# Side-chain recognition between a minibinder and a heme-binding protein

The target was a heme-binding protein with this sequence: MYPKILTLIVVSILLTNSRSVMSQNQPNFPDYGNPIRLEVAKKIILKAEAEAKKNGWKMVISIVDSGGNLVYLERIDGTQFGSIDISQGKAKCAVNFRRPTKAMEDSVVAGGMGLRLIGLPGVYPLEGGELILLDGKIIGAIGVSGGTSAQDGQVARAGLEGLKD

The starting design was an 85-residue minibinder: MDEFEKLIDEAERAVKNGSGKSESEIRSLMTKIVAYLKRSARELAANGFSDPEKAERLRRDYKRVLDEFKGNPDVEDLFYALLNQ

A model of the two together, with the target as the first chain:
Amino acid sequence: MYPKILTLIVVSILLTNSRSVMSQNQPNFPDYGNPIRLEVAKKIILKAEAEAKKNGWKMVISIVDSGGNLVYLERIDGTQFGSIDISQGKAKCAVNFRRPTKAMEDSVVAGGMGLRLIGLPGVYPLEGGELILLDGKIIGAIGVSGGTSAQDGQVARAGLEGLKD
Amino acid sequence: MDEFEKLIDEAERAVKNGSGKSESEIRSLMTKIVAYLKRSARELAANGFSDPEKAERLRRDYKRVLDEFKGNPDVEDLFYALLNQ
Repeated sequence: MYPKILTLIVVSILLTNSRSVMSQNQPNFPDYGNPIRLEVAKKIILKAEAEAKKNGWKMVISIVDSGGNLVYLERIDGTQFGSIDISQGKAKCAVNFRRPTKAMEDSVVAGGMGLRLIGLPGVYPLEGGELILLDGKIIGAIGVSGGTSAQDGQVARAGLEGLKD
Repeated sequence: MDEFEKLIDEAERAVKNGSGKSESEIRSLMTKIVAYLKRSARELAANGFSDPEKAERLRRDYKRVLDEFKGNPDVEDLFYALLNQ
């Protein structure tokens, strides 16, 4: 009797866990909200700039609104000019696809249907673009370029702390 | 060593040399690498992404470019600028 009961309990646990894992594999992307205000964008840029300068990194940092329109751009002195367009591309890409650009990087590296992102205009599948969320809605995105993509992502995420101010 | 691997090896050596001639050479090599990746992606798309051997080859080749150059911001920016042309 007890071995059969234990077997049924274990099978039930495994089936429940499998459904939970499958549900977590299809995240809901946030809806678009109101466009970020300039005052908020400036707070985010200041936090991102502080992180870049603390580490000695030269970067371009851009903020776009929920429509992908440029709100504020800062180039830290000495950053290569090529980063100006890439920074904005990462921000617009994050808004347009409603996810961090790191998630798109991961999709390409995983292969399969993620490979469709290679060479698609306006797609920047590399870390450095992060969504700016207010009450679960997209008000804009931050895009960072000039360091390695991991450094760019670190600076972008540090900038998001400016939203909490 | 196939043509893609030769291009990657040449680009890595050009990056390590760091001269002005190396900058022009890096751009030329990265242009060829990107053209190869875009062509591979288009061929795969032409059959609805249903060729698993071609898909795995493209994934590997793309990841090889990332792994080789992710520590070099100038080359990373160039790569994605070329991809978006």

All structures and binding effects described here were predicted by computation, and none was measured.

## Binder helices 2 and 3

The first mutant of the binder, K63L/L66Y, outperformed the starting design in silico. Both positions lay on helix 3. L63 rested on target V109, as the lysine had. L66 had only grazed that valine, whereas Y66 packed against both V109 and target E105 and hydrogen-bonded to the glutamate. Tyrosine plausibly suited a spot where a nonpolar side chain adjoined an acid, although neither replacement was tested alone. This mutant became the baseline, the design on which later mutants were built and against which they were judged.

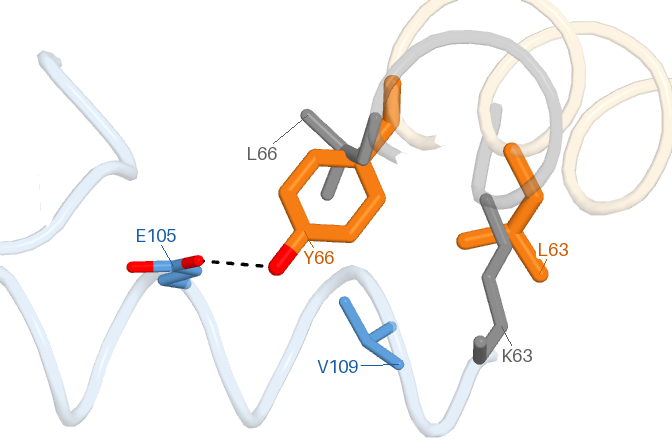
K63L/L66Y beside target E105 and V109, with old side chains in gray, new ones in orange and target residues in blue. In every panel, a dashed line is a polar contact in that particular model; only those that persist from model to model count as bonds in the text.

L44M, in helix 2, underperformed the baseline by a wide margin in silico. The leucine had only brushed target L115, and the methionine made no lasting contact with the target. Elsewhere, binder L58 gained packing on target L115 and binder E76 lost it on target L126. These small shifts did not explain so large a penalty, and the replacement was dropped.

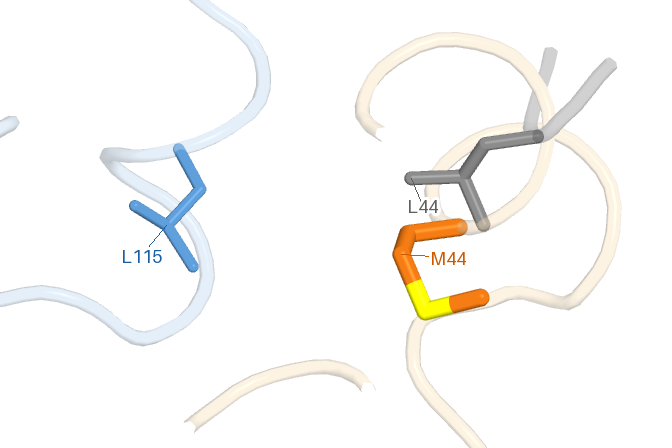
L44M shown with target L115.

The mutant L44A/A55E performed on a par with the baseline in silico and was not retained. A44 had no persistent target contact, while E55, on helix 3, packed against target L115, which the alanine had scarcely reached. Unless the two effects cancelled, position 44 could accept a smaller side chain, suggesting that methionine had been troublesome for its own shape or flexibility.

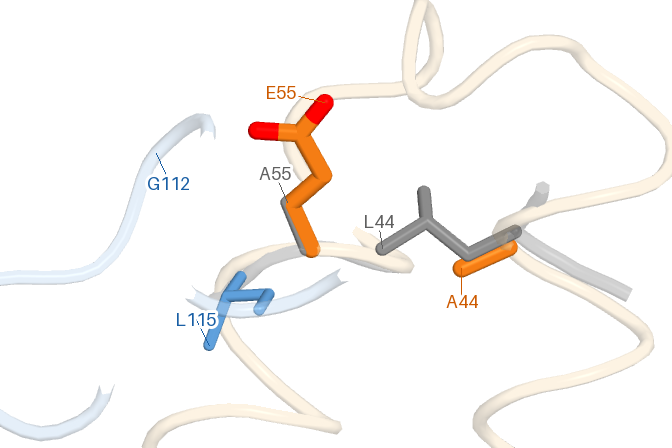
L44A/A55E shown with target G112 and L115.

With K38G/L58M, the design underperformed severely in silico. In the baseline, K38 of helix 2 had lain against target G119, and L58 of helix 3 against target I118. The mutant could not be placed on the target with confidence, so its contacts were unknown. Glycine may have weakened the helix, or methionine may have fitted poorly, but the two could not be separated. Both were discarded.

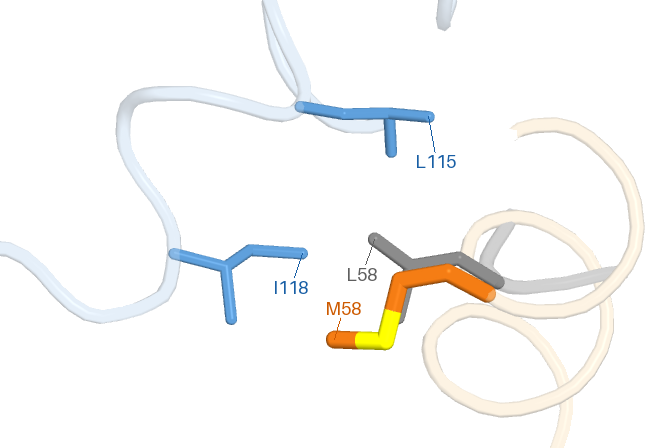
L58M shown with target L115 and I118.

A55G left performance in silico essentially unchanged. Glycine, like alanine, only skimmed target L115, although binder L58 now packed on that leucine. Position 55 appeared to be a permissive site at the rim of the interface, and the baseline stood.

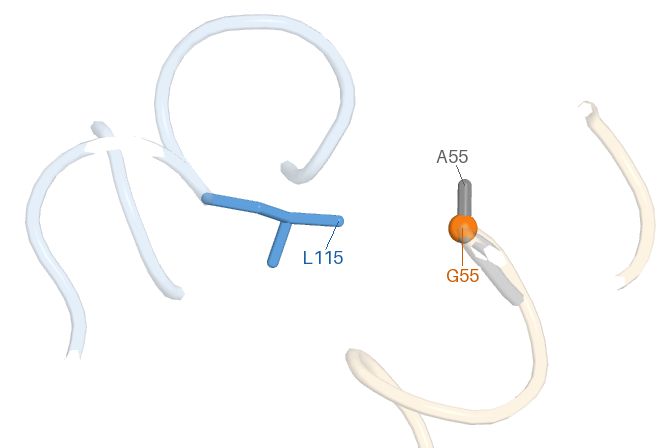
A55G shown with target L115.

## Binder helix 4 and the target's polar patch

The charge reversal E76R outperformed the baseline in silico. The glutamate had packed on target L126 and hydrogen-bonded to the backbone of target S149. Arginine kept the packing, formed a salt bridge with target D152, and hydrogen-bonded to target S145, S149 and the backbone of G147. A long, positive hydrogen-bond donor seemed to suit this oxygen-rich patch well enough to offset the like charge of target K90 nearby. R76 joined the baseline.

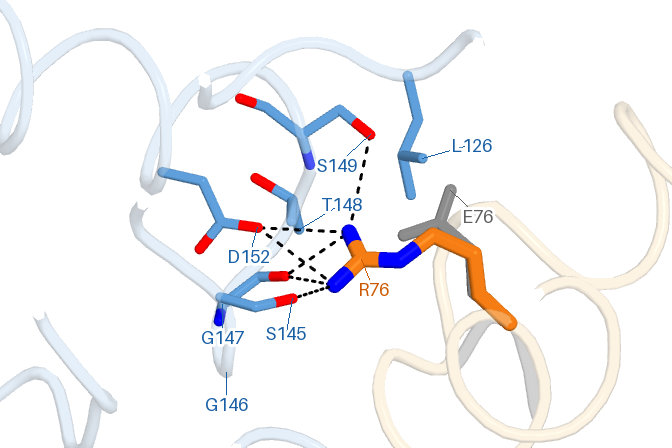
E76R shown with target L126, S145, G146, G147, T148, S149 and D152.

D74E neither outperformed nor underperformed the baseline in silico. The aspartate had both packed against target Q80 and hydrogen-bonded to it, while the longer glutamate kept only the packing. That hydrogen bond apparently contributed little, as is common where water can stand in for a partner. D74 stayed.

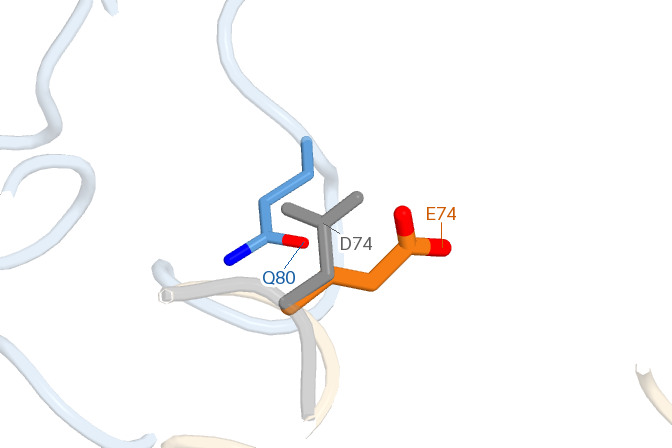
D74E shown with target Q80.

The mutant P73T/D77T underperformed in silico and was set aside. P73 had lain on target G146 and G147, with a backbone hydrogen bond to target Q80, but T73 retained only the G146 contact. D77 had hydrogen-bonded to target Q80, S83 and S145 and packed on I86. T77 touched Q80 and G82 but lost its bonds to the serines, and binder R76 also let go of target S145 and L126. The thinner polar network was a likely cause, though either replacement could have been responsible.

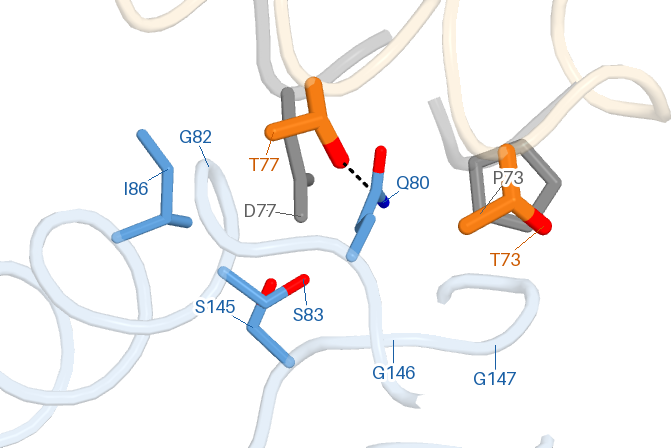
P73T/D77T shown with target Q80, G82, S83, I86, S145, G146 and G147.

A large drop followed L44H/D77G, which underperformed in silico. H44 had no stable contact with the target. G77, lacking a side chain, gave up the aspartate's hydrogen bonds and merely approached target G82 and I86. On helix 3, binder L63 and Y66 also lost their packing on target V109. Since position 44 had already proved sensitive to methionine, the loss could not be assigned to the glycine alone. Neither replacement was kept.

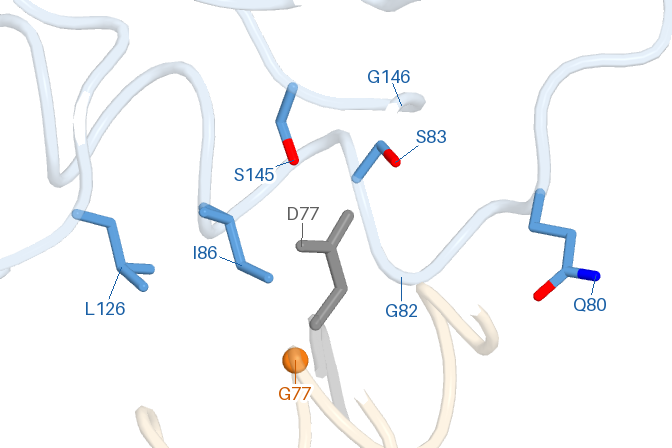
D77G shown with target Q80, G82, S83, I86, L126, S145 and G146.

R59N/D77E underperformed the baseline in silico. On helix 3, R59 had hydrogen-bonded to the backbone of target V109 and packed on target G111 and L115; the shorter asparagine reached only L115. E77 preserved the aspartate's hydrogen bonds and added one to the backbone of target G146, but brought its negative charge close to target D152. Binder R76 meanwhile lost its bonds to target S145 and G147. Either the shortened reach at 59 or the longer acid at 77 might have accounted for the decline, and the baseline was kept.

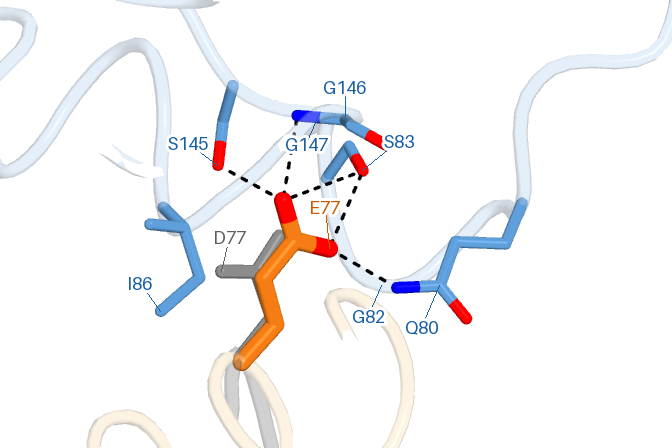
D77E shown with target Q80, G82, S83, I86, S145, G146 and G147.

In silico, D74N/D77M underperformed heavily and was rejected. N74 hardly met target Q80. M77 packed on target Q80, G82 and I86 but made none of the aspartate's hydrogen bonds, and binder Y66 lost its packing on target E105 and V109. Nonpolar bulk was probably a poor substitute among these polar groups. Every mutant that replaced D77 had fallen behind, although each had also carried another replacement.

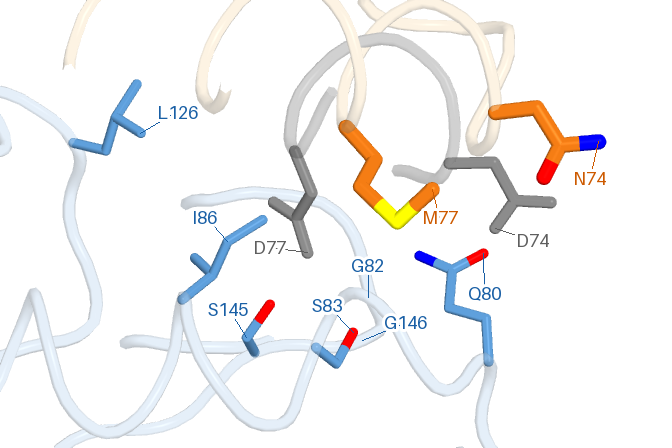
D74N/D77M shown with target Q80, G82, S83, I86, L126, S145 and G146.

## The start of binder helix 3

A55E/R59H outperformed the baseline in silico. E55 made only glancing contact with target G112 and L115. H59 kept the arginine's hydrogen bond to the backbone of target V109 and its packing on G111 and L115, and it also packed against V109 itself. On helix 2, binder K38 gained packing on target I118 and hydrogen bonds to the backbones of I118 and L120, while binder P73 and D74 lost some packing.

The compact ring may have fitted this surface more closely while still supplying a hydrogen bond. The earlier neutral results at position 55 pointed toward histidine as the source of the gain, but it was never tested alone. Both replacements entered the baseline.

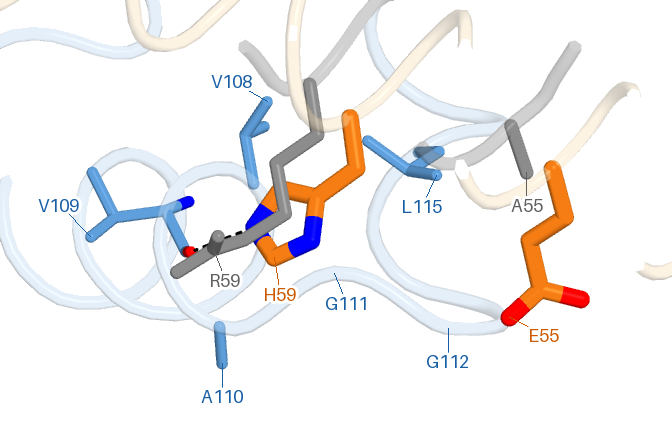
A55E/R59H shown with target V108, V109, A110, G111, G112 and L115.

## The binder's C terminus and the target's L120–L126 loop

L83P underperformed the new baseline sharply in silico. The leucine, near the end of helix 4, had packed on target P125, and the proline held no consistent contact. Neighboring binder N84 lost its hydrogen bonds to target G122, and binder K38 lost its bond to target L120. Proline lacks a backbone NH and disrupts helices, so it probably distorted the final turn as well as removing a nonpolar contact. L83 was retained.

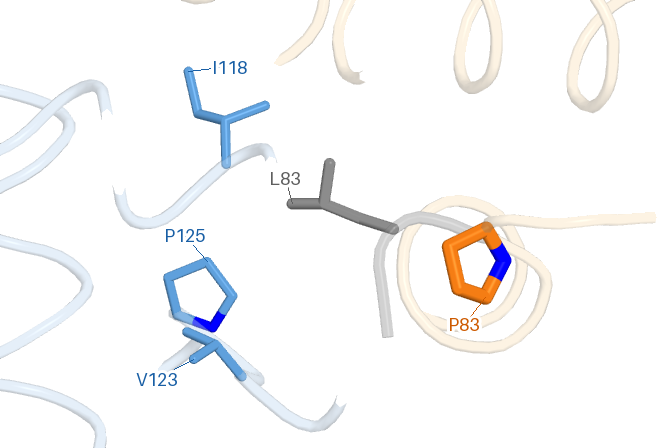
L83P shown with target I118, V123 and P125.

The chemically modest pair K38R/N84D underperformed in silico. R38 hovered near target residues I118 to P121 without the lysine's hydrogen bonds. D84 kept a backbone-to-backbone bond with target G122 and packing on G122 and Y124, but lost the asparagine's side-chain bonds to the backbones of G122 and V123. Backbone carbonyls need a donor, which an amide provides and a carboxylate does not. Both replacements thus lost bonds to the target's backbone, either could have caused the decline, and neither was adopted.

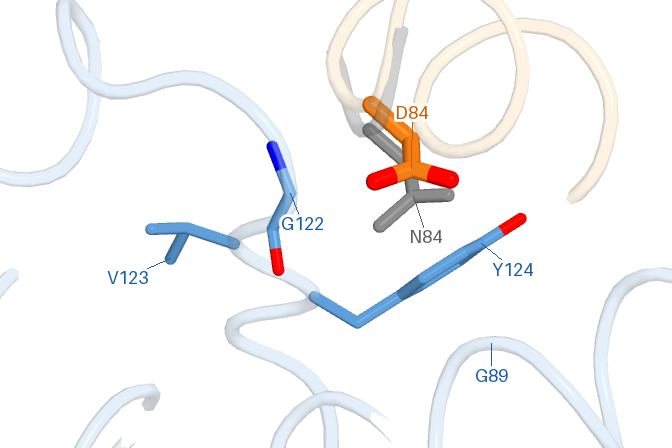
N84D shown with target G89, G122, V123 and Y124.

## The binder loop at position 49 and helix 3

F49G roughly matched the baseline in silico. The phenylalanine, in the loop between helices 2 and 3, had covered target G112, M113, L115 and R116, whereas glycine only skirted R116. Binder E55, however, gained a salt bridge with R116 and packing on G112. These may have compensated, or the ring may have mattered less than its broad contact suggested. The baseline kept F49.

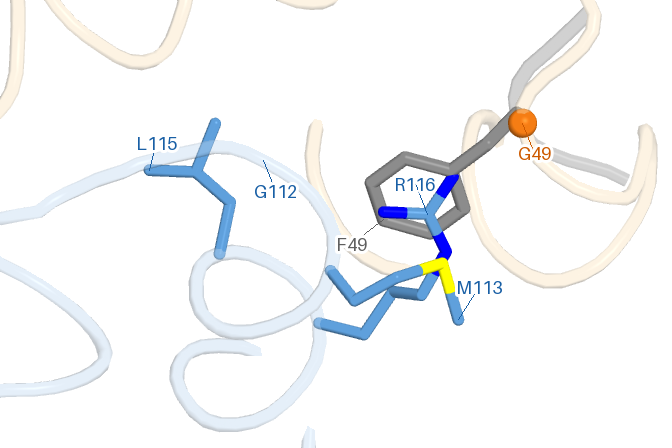
F49G shown with target G112, M113, L115 and R116.

F49Y/H59D underperformed by a large margin in silico, and the binder shifted on the target. Y49 packed only on target R116. D59 kept contact with target L115 but lost V109 and G111, including the backbone hydrogen bond, and binder K38 came away from target I118 and L120. Because removing the ring at 49 had been tolerated, aspartate was a natural suspect, being unable to donate to a backbone carbonyl. A clash from the tyrosine hydroxyl could not be excluded, however. The mutant was abandoned.

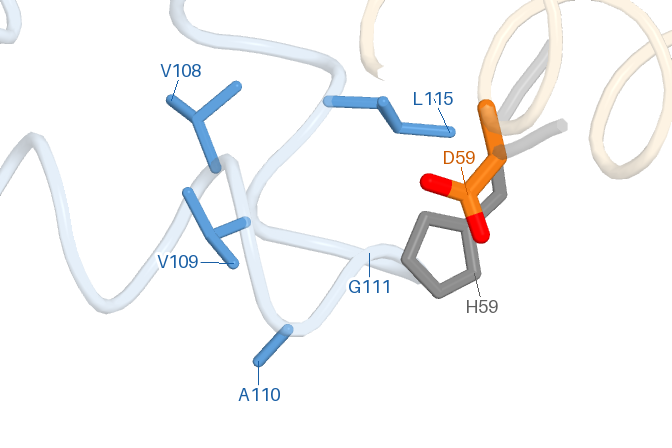
H59D shown with target V108, V109, A110, G111 and L115.

On its own, L63W underperformed the baseline in silico. Tryptophan lay on target V109 just as leucine had and found no new partner. The contacts did not explain the decline, though the large ring may have been awkward to accommodate. L63 remained.

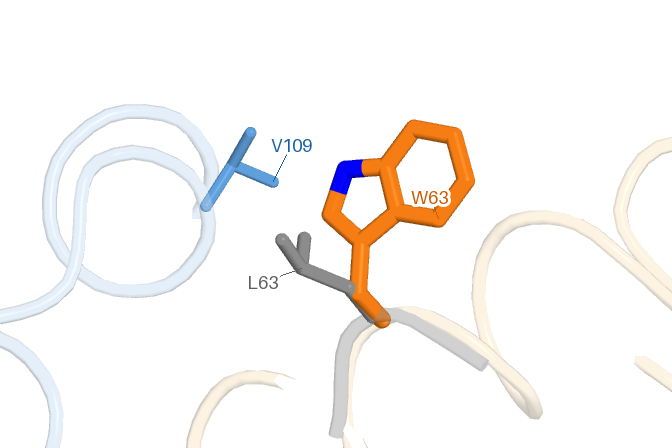
L63W shown with target V109.

The mutant L58I/L63Y also underperformed in silico and was not carried forward. L58 had packed on target L115 and I118, but isoleucine, which branches closer to the backbone, only grazed them. Y63 still rested on target V109. Looser packing at 58 was a plausible cause, as was another aromatic ring at 63.

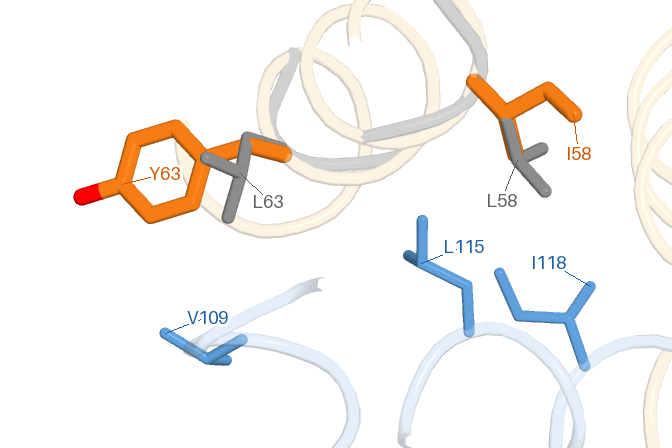
L58I/L63Y shown with target V109, L115 and I118.

## The assembled interface

The best design carried A55E/R59H/K63L/L66Y/E76R. It far outperformed the starting design in silico, and its interface was predicted with confidence.

Its sequence was: MDEFEKLIDEAERAVKNGSGKSESEIRSLMTKIVAYLKRSARELAANGFSDPEKEERLHRDYLRVYDEFKGNPDVRDLFYALLNQ

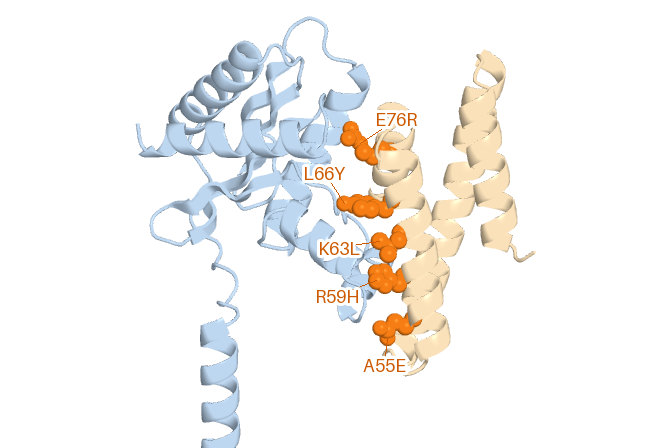
The whole final complex, with the target in pale blue, the binder in pale orange and side chains that differ from the start as orange spheres.

## What the target favored

On the target's helical face, the predictions favored close nonpolar packing on V108, V109, L115 and I118. Binder A41, L58, Y62 and L63 supplied it, and Y66 added a ring with a hydroxyl for target E105. A41 and Y62 were never varied, so their importance was inferred only from contacts.

Along the target's exposed backbone, the predictions favored hydrogen-bond donors of suitable reach: binder H59 for target V109, K38 for I118 and L120, and N84 for G122 and V123. Binder R42, also untested, bonded to the backbone of target G119.

On helix 4, the favored residues were arginine at 76, supported by a single replacement, and aspartate at 77, supported only by paired ones. In the final model, R76 retained target L126 and G147 and D77 retained I86, so their wider polar network was less certain. Binder Y80 and L83 packed on the target loop around P125. Positions 55 and 74 tolerated modest changes, and 49 tolerated glycine.

The predictions argued most directly against methionine at 44, tryptophan at 63 and proline at 83. With less certainty, they also disfavored replacing K38, L58 or D77, shortening position 59 to asparagine or aspartate, and placing an acid at 84, where the target's backbone called for a donor.